User: The target is a TlpA disulfide reductase family protein from Mycobacteriales.

Target sequence: MPTLSGVMARCLGSSQPVDVGAAVAGAPTLLNLWASWCAPCREEMPVLDAYTDTPGAVRVIGVDVRDRPSSAAALVRDLNIGYPSFTDADAVAGALRAPQLLPLSYLVDTDGSVRRLPMQVLRDVDEVTETVAAALGERQRP

Starting nanobody, numbered sequentially: QVQLVESGGGLVQVGGSLRLSCVVSGSVSGVFFMGWYRQAPGKRREMVADIFHFGTTSYAGSVKGRFTISRDNAKKTSYLQMNNVKPEDTGVYYCRLLSDKDYWGQGTQVTVSS

The predicted pose of the binder on its target:
């Protein structure tokens, strides 16, 4: 089982390194791998932002990979994204053993289990909600 | 030495309001978020709310619209405003601060009575 404990990443807009395992602990968390140059990511991010406003939303944290921090910051500002992201965070993708595809979303449950969501691009809030709920309901099945 | 001290817990009637405070003492480098977690008797500790250093918030579905987390960085204090409380909000509320380390307070009891 991949572990995020001890994996360090900086917050976008800050020089502060944080233990990613600690950041995702305590509540189910959707980790969304993205880059500012990734066109499907740019379409998905406003959907994830809207999802965070729904009553049942899990915590959402972006993981900016293979990107320039200044470009990532500009995109977050341009899209008015309210959820936080790690930047320069290729170590997180490495710990997840993520394929070289973007976007990718992972659900990290409170027990530390990690499941990659089957949809590469989440198209609307209902799809995010259903996919996350299914992943939580399918705990330890696959 | 870093310590988190919660205050403001107590007895509150259903539908009422209560404000919890968490003061951070000591030097803490680079706060990622502060949060509130709770544990009801016989249940696991669960996230109630987080507030990130940019001010973005995340809430448990059961409290969204009723609870508000806020932070005063100058006072090194996190607040949880609890409105329209319900019996299921009863529990011990813990303050959390994530930075270079993961810090937890000792907890404050909130009891919702009719």
């Amino acid at each position: 089982m991949p572990t995020l404990s001890g994996v360090m990443a900086r917050c976008l807009g800050s020089s502060q390194p944080v233990d990613v395992g600690a950041a995702v602990a305590g509540a189910p968390t959707l980790l969304n791998l993205w880059a500012s140059w990734c066109a499907p990511c740019r379409e998905e991010m406003p959907v994830l932002d809207a999802y965070t406003d729904t009553p049942g939303a899990v915590r959402v944290i972006g993981v900016d990979v293979r990107d320039r921090p200044s470009s990532a910051a500009a995109l977050v500002r341009d899209l008015n994204i309210g959820y936080p992201s790690f930047t320069d965070a290729d170590a997180v993708a490495g710990a997840l053993r993520a394929p070289q595809l973007l976007p990718l979303s992972y659900l990290v449950d409170t027990d530390g289990s990690v499941r990659r969501l089957p949809m590469q691009v989440l198209r609307d809030v209902d799809e995010v909600t259903e996919t996350v709920a299914a992943a939580l309901g399918e705990r330890q099945r696959p | 030495q870093v310590q988190l001290v919660e205050s403001g817990g107590g007895l509150v009637q259903v539908g009422g309001s209560l404000r919890l405070s968490c003061v951070v003492s000591g030097s803490v480098s680079g706060v990622f978020f502060m949060g509130w977690y709770r544990q009801a008797p016989g249940k696991r500790r669960e996230m109630v709310a987080d507030i990130f250093h940019f001010g973005t918030t995340s809430y448990a579905g059961s409290v969204k619209g009723r609870f508000t987390i806020s932070r005063d960085n100058a006072k090194k204090t996190s607040y949880l405003q609890m409105n329209n409380v319900k019996p299921e909000d009863t529990g011990v509320y813990y303050c959390r601060l994530l930075s270079d380390k993961d810090y937890w307070g000792q907890g404050t009891q909130v009891t919702v009575s009719s």

All structures and binding outcomes here are computed predictions, not measurements.

In round one, would you expect Thr56Pro in CDR2 to help the binder engage the target?

Advisor: No, it is predicted to hinder engagement severely. Thr56 hydrogen-bonds to the backbone of target Gly82, whereas the variant has no reliable placement. Proline lacks hydrogen-bond donors and constrains the backbone, which may distort this loop.

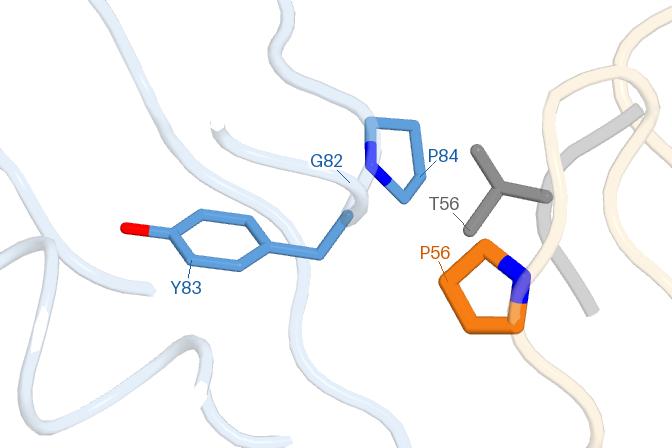
Thr56Pro near target Gly82, Tyr83 and Pro84, with the old side chain gray, the new one orange and target residues blue. Here and below, any dashes link polar atoms that lie close in one sampled model; the discussion ignores those that don't recur across predictions.

User: Is Phe32Gln+Phe54His, in CDR1 and CDR2, favourable or unfavourable for binding?

Advisor: Strongly unfavourable, by prediction. Phe32 rests against target Cys11, Val18, Ala23 and Phe86, and Phe54 against target Gly13. The variant finds no convincing fit. Polar glutamine plausibly suits that hydrophobic patch poorly, but the two effects cannot be separated.

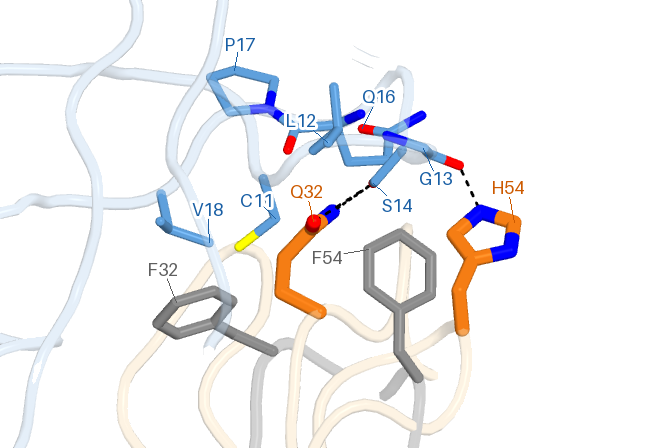
Phe32Gln+Phe54His near target Cys11, Gly13 and Val18.

User: Does Phe33Trp+Phe52Leu, in the same loops, reduce affinity?

Advisor: Yes, predicted affinity falls sharply, and the binding position becomes uncertain. Phe33 only grazes target Ala23 and Arg59, while Phe52 lies against target Arg59 and Pro84. Added bulk at 33, the missing flat ring at 52, or both could be responsible.

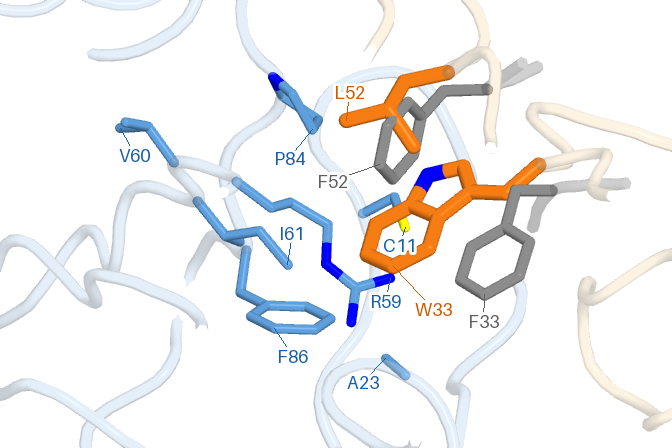
Phe33Trp+Phe52Leu near target Ala23, Arg59 and Pro84.

User: Briefly: Ser99Glu in CDR3 and binding?

Advisor: It greatly impairs modelled binding, leaving no dependable complex. Ser99 merely brushes target Gln16, so its contacts do not explain the loss.

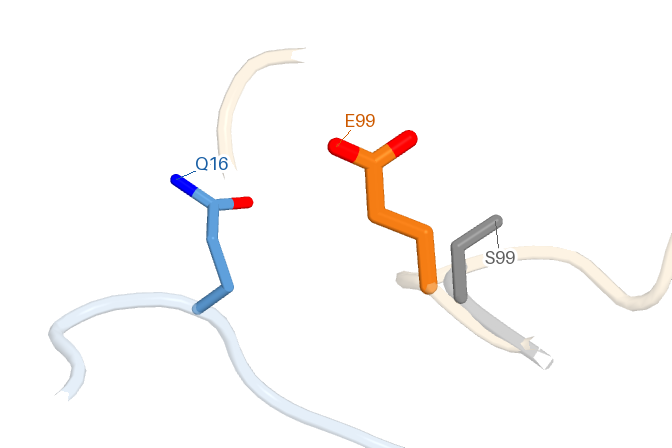
Ser99Glu near target Gln16.

User: Any binding penalty from Thr56Met in CDR2?

Advisor: Yes, a clear predicted penalty. Methionine lies against target Thr52, Gly82 and Tyr83 but gives up threonine's hydrogen bond to Gly82. Nonpolar packing apparently fails to compensate for a lost polar interaction.

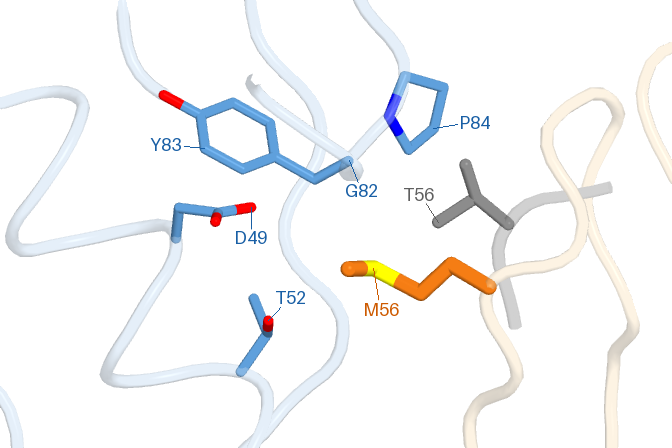
Thr56Met near target Thr52, Gly82 and Tyr83.

User: What is the expected outcome of Arg96Tyr in CDR3, relative to the best design so far?

Advisor: Binding is likely much impaired, with no trustworthy placement. Despite sitting near the like charge of target Arg59, binder Arg96 hydrogen-bonds to the backbone of target Ala22 and Ala25. Tyrosine probably cannot reproduce those bonds.

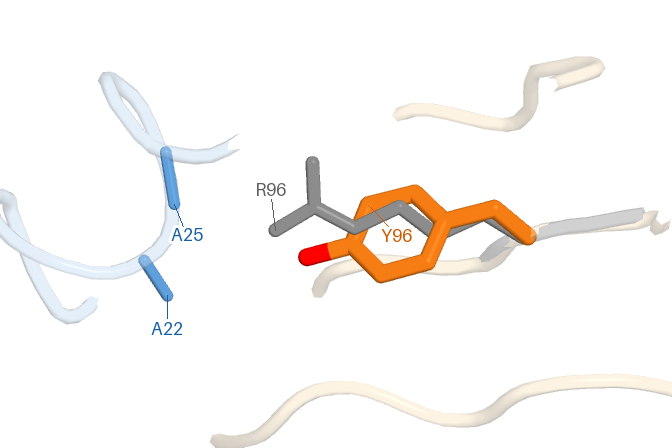
Arg96Tyr laid onto the earlier design's pose, near target Ala22 and Ala25.

User: Would you expect Phe33Leu+Leu98Asn, in CDR1 and CDR3, to help engagement?

Advisor: No, it should hinder engagement badly, and no credible fit emerges. Phe33 makes only glancing contact, but Leu98 covers target Val18, Ala22 and Ala23. Polar asparagine on that greasy surface is the likelier culprit, though it is not tested alone.

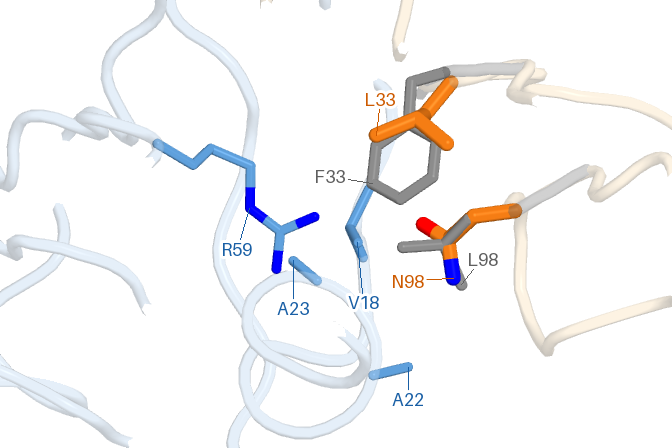
Phe33Leu+Leu98Asn laid onto the earlier design's pose, near target Val18, Ala22, Ala23 and Arg59.

User: Is Gly30Tyr+Phe33Leu, both in CDR1, favourable or unfavourable?

Advisor: Neither; it looks neutral in the prediction. Tyr30 leans on target Gln16, replacing glycine's backbone hydrogen bond to it, and Leu33 makes no lasting contact. Leucine's acceptability here casts further suspicion on Leu98Asn in the previous round. The starting nanobody remains the best design so far.

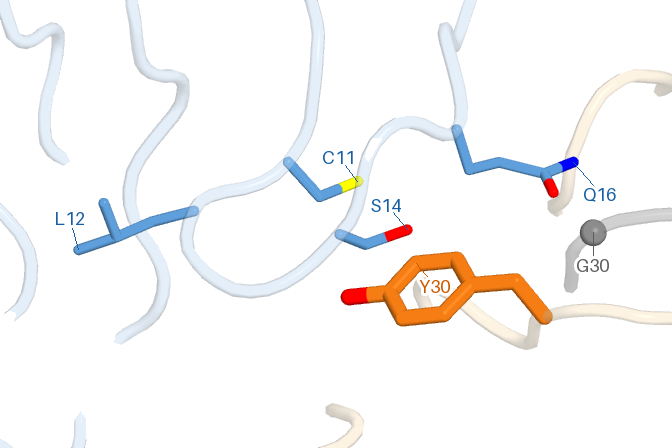
Gly30Tyr near target Cys11, Leu12, Ser14 and Gln16.

User: Does Ser58Phe in CDR2 reduce affinity?

Advisor: No, predicted affinity increases. Serine hardly reaches target Arg59, whereas phenylalanine packs against target Thr52, Val58, Arg59 and Val60. The ring probably buries surface that serine leaves uncovered. Binder Asp102 also gains contact with target Ala22. This becomes the best design so far.

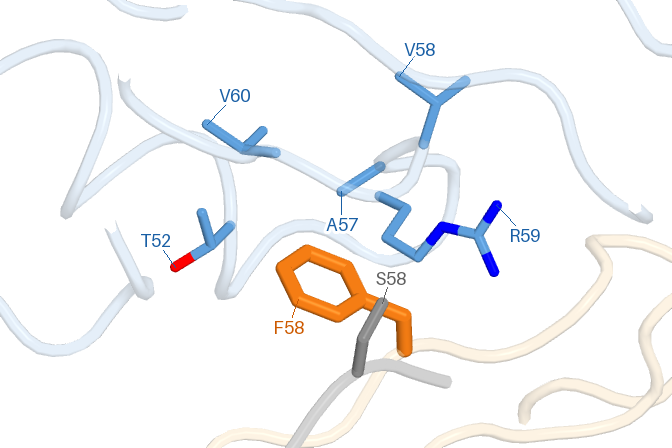
Ser58Phe near target Thr52, Val58, Arg59 and Val60.

User: Briefly: Phe54Gly+Leu98Ile, in CDR2 and CDR3, and binding?

Advisor: It improves predicted binding, and both substitutions carry forward. Phe54 by now only skims target Leu12 and Gly82, and glycine makes no steady contact. Ile98 packs on target Ala22 and Ala23, as leucine does.

Elsewhere, binder Ser99 and Asp100 gain backbone-to-backbone hydrogen bonds with target Asp19 and Pro17, respectively. Binder Arg96 regains its bond to target Ala25, while binder Met47 loses a backbone bond with target Gly26. CDR3 may be seating better, but neither substitution can take sole credit.

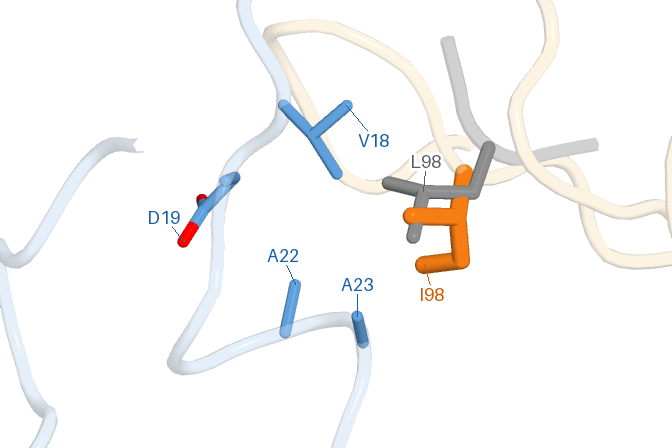
Leu98Ile near target Val18, Asp19, Ala22 and Ala23.

User: Any binding penalty from Ile98Glu in CDR3?

Advisor: Yes, a heavy predicted penalty, with no reliable docking. Isoleucine covers Ala22 and Ala23 on a target helix. Their methyl groups offer a carboxylate no partner, so burying glutamate there is probably costly, consistent with the suspicion about asparagine.

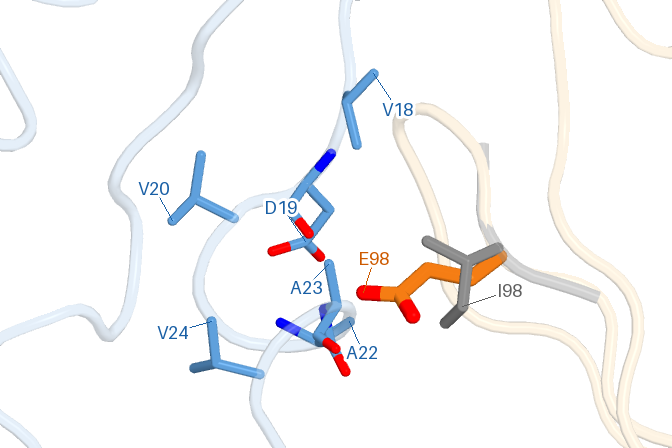
Ile98Glu laid onto the earlier design's pose, near target Asp19, Ala22 and Ala23.

User: What is the expected outcome of Phe33Met in CDR1, against the best design so far?

Advisor: Binding is likely comparable, and Phe33 stays. Phenylalanine now packs on target Ala23, while methionine only grazes that residue and target Arg59. Together with the leucine result, this suggests the ring contributes little.

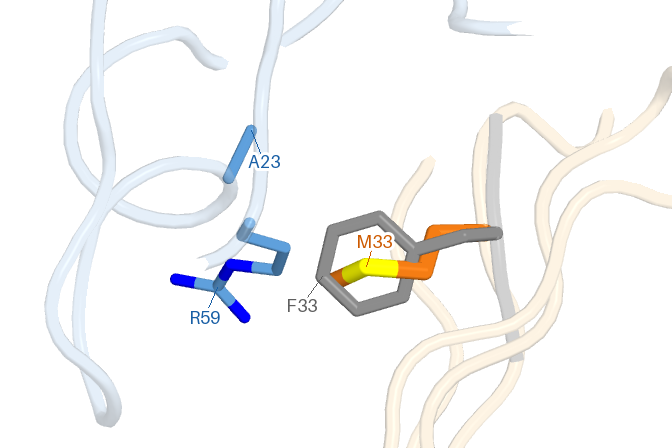
Phe33Met near target Ala23 and Arg59.

User: Would you expect Phe52Trp in CDR2 to help engagement?

Advisor: No, it is predicted to hinder engagement greatly, leaving the placement uncertain. Phe52 nestles against target Arg59, Ile61 and Pro84, where tryptophan may be too bulky. Smaller leucine also fares badly, albeit alongside Phe33Trp, so the site may need phenylalanine's particular shape.

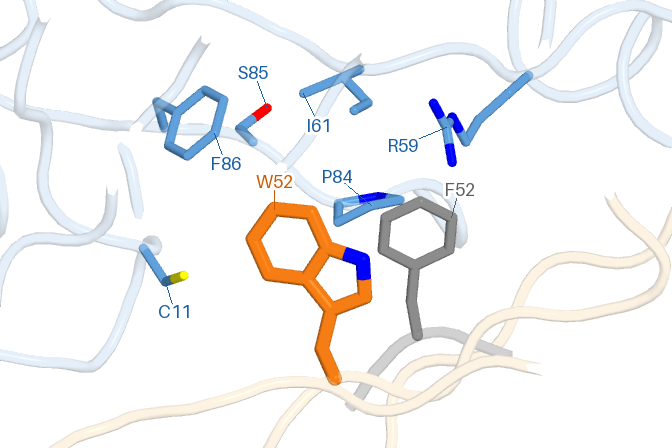
Phe52Trp near target Arg59, Ile61 and Pro84.

User: Is Ser99Phe in CDR3 favourable or unfavourable?

Advisor: Very unfavourable in the prediction, with no convincing complex. Ser99 bonds backbone to backbone with target Asp19, which phenylalanine could in principle also do. Since glutamate fares badly too, larger side chains may disturb the loop's shape, though the contacts do not establish that.

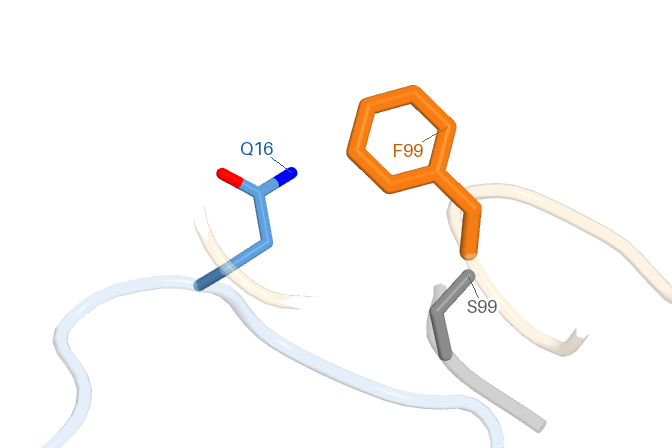
Ser99Phe near target Gln16.

User: Does Thr56Lys in CDR2 reduce affinity?

Advisor: No, computed affinity rises, and the substitution is kept. Lysine loses threonine's hydrogen bond to target Gly82 but still packs on target Gly82 and Tyr83. It adds a hydrogen bond to target Thr52 and a salt bridge with target Asp53, while binder Lys64 loses contact with target Pro55. Unlike methionine or proline, lysine supplies new polar interactions, which probably explains the difference.

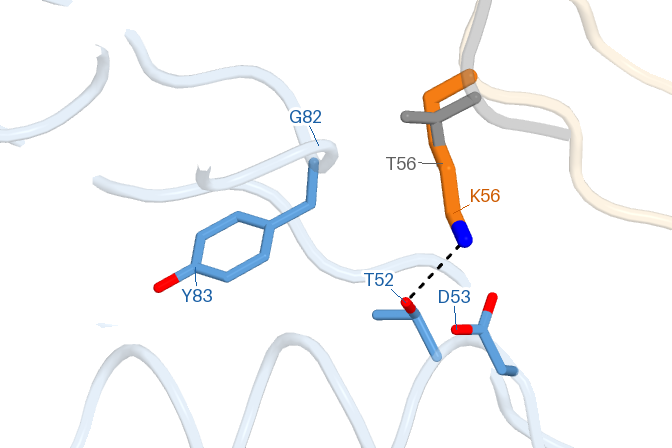
Thr56Lys near target Thr52, Asp53, Gly82 and Tyr83.

User: Briefly: Asp50Lys in CDR2 and binding?

Advisor: It severely impairs predicted binding, and no dependable fit remains. Asp50 forms a salt bridge with target Arg59. Lysine presumably turns that attraction into repulsion, so aspartate stays.

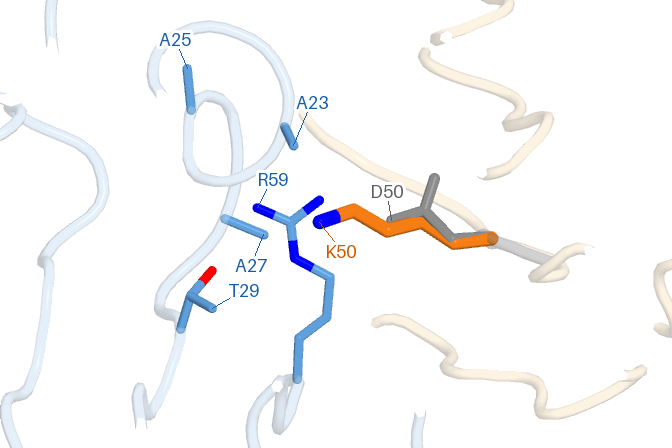
Asp50Lys laid onto the earlier design's pose, near target Ala27 and Arg59.

User: Which design is best overall?

Advisor: The one carrying Phe54Gly+Thr56Lys+Ser58Phe+Leu98Ile. Its predicted binding is far better than the starting nanobody's, and its interface is modelled with confidence.

Final sequence: QVQLVESGGGLVQVGGSLRLSCVVSGSVSGVFFMGWYRQAPGKRREMVADIFHGGKTFYAGSVKGRFTISRDNAKKTSYLQMNNVKPEDTGVYYCRLISDKDYWGQGTQVTVSS

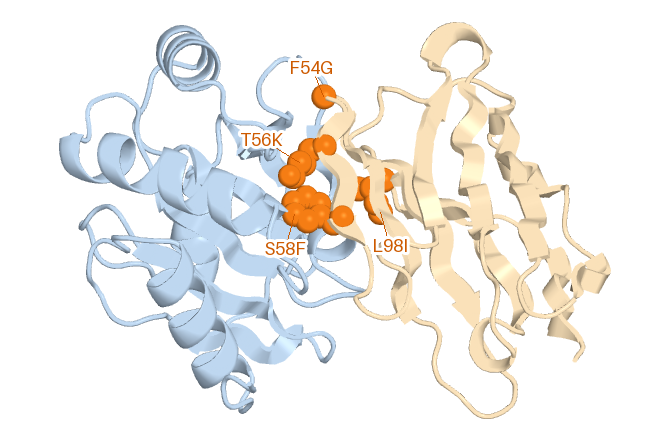
The final complex, with the target pale blue, the binder pale orange and side chains that differ from the start as orange spheres.

User: What does this target want from a binder?

Advisor: The predictions favour hydrophobic packing supported by well-placed polar partners. Around target Arg59, they favour an acid at binder position 50 and phenylalanines at 52 and 58, which cover it and its neighbours. Binder Phe32 covers the patch including target Cys11, Val18 and Phe86, though its importance is not tested alone.

At target Ala22 to Ala25, they favour a branched hydrophobic residue at binder position 98 and arginine at 96 to bond with the backbone. Small Ser99 suits the stretch of CDR3 that pairs with target Pro17 and Asp19. Lysine at binder position 56 suits target Thr52 and Asp53. Binder positions 30, 33 and 54 appear more forgiving.

The predictions argue against positive charge at binder position 50, tryptophan at 52, proline or methionine at 56, tyrosine at 96, polar or acidic side chains at 98, and large ones at 99.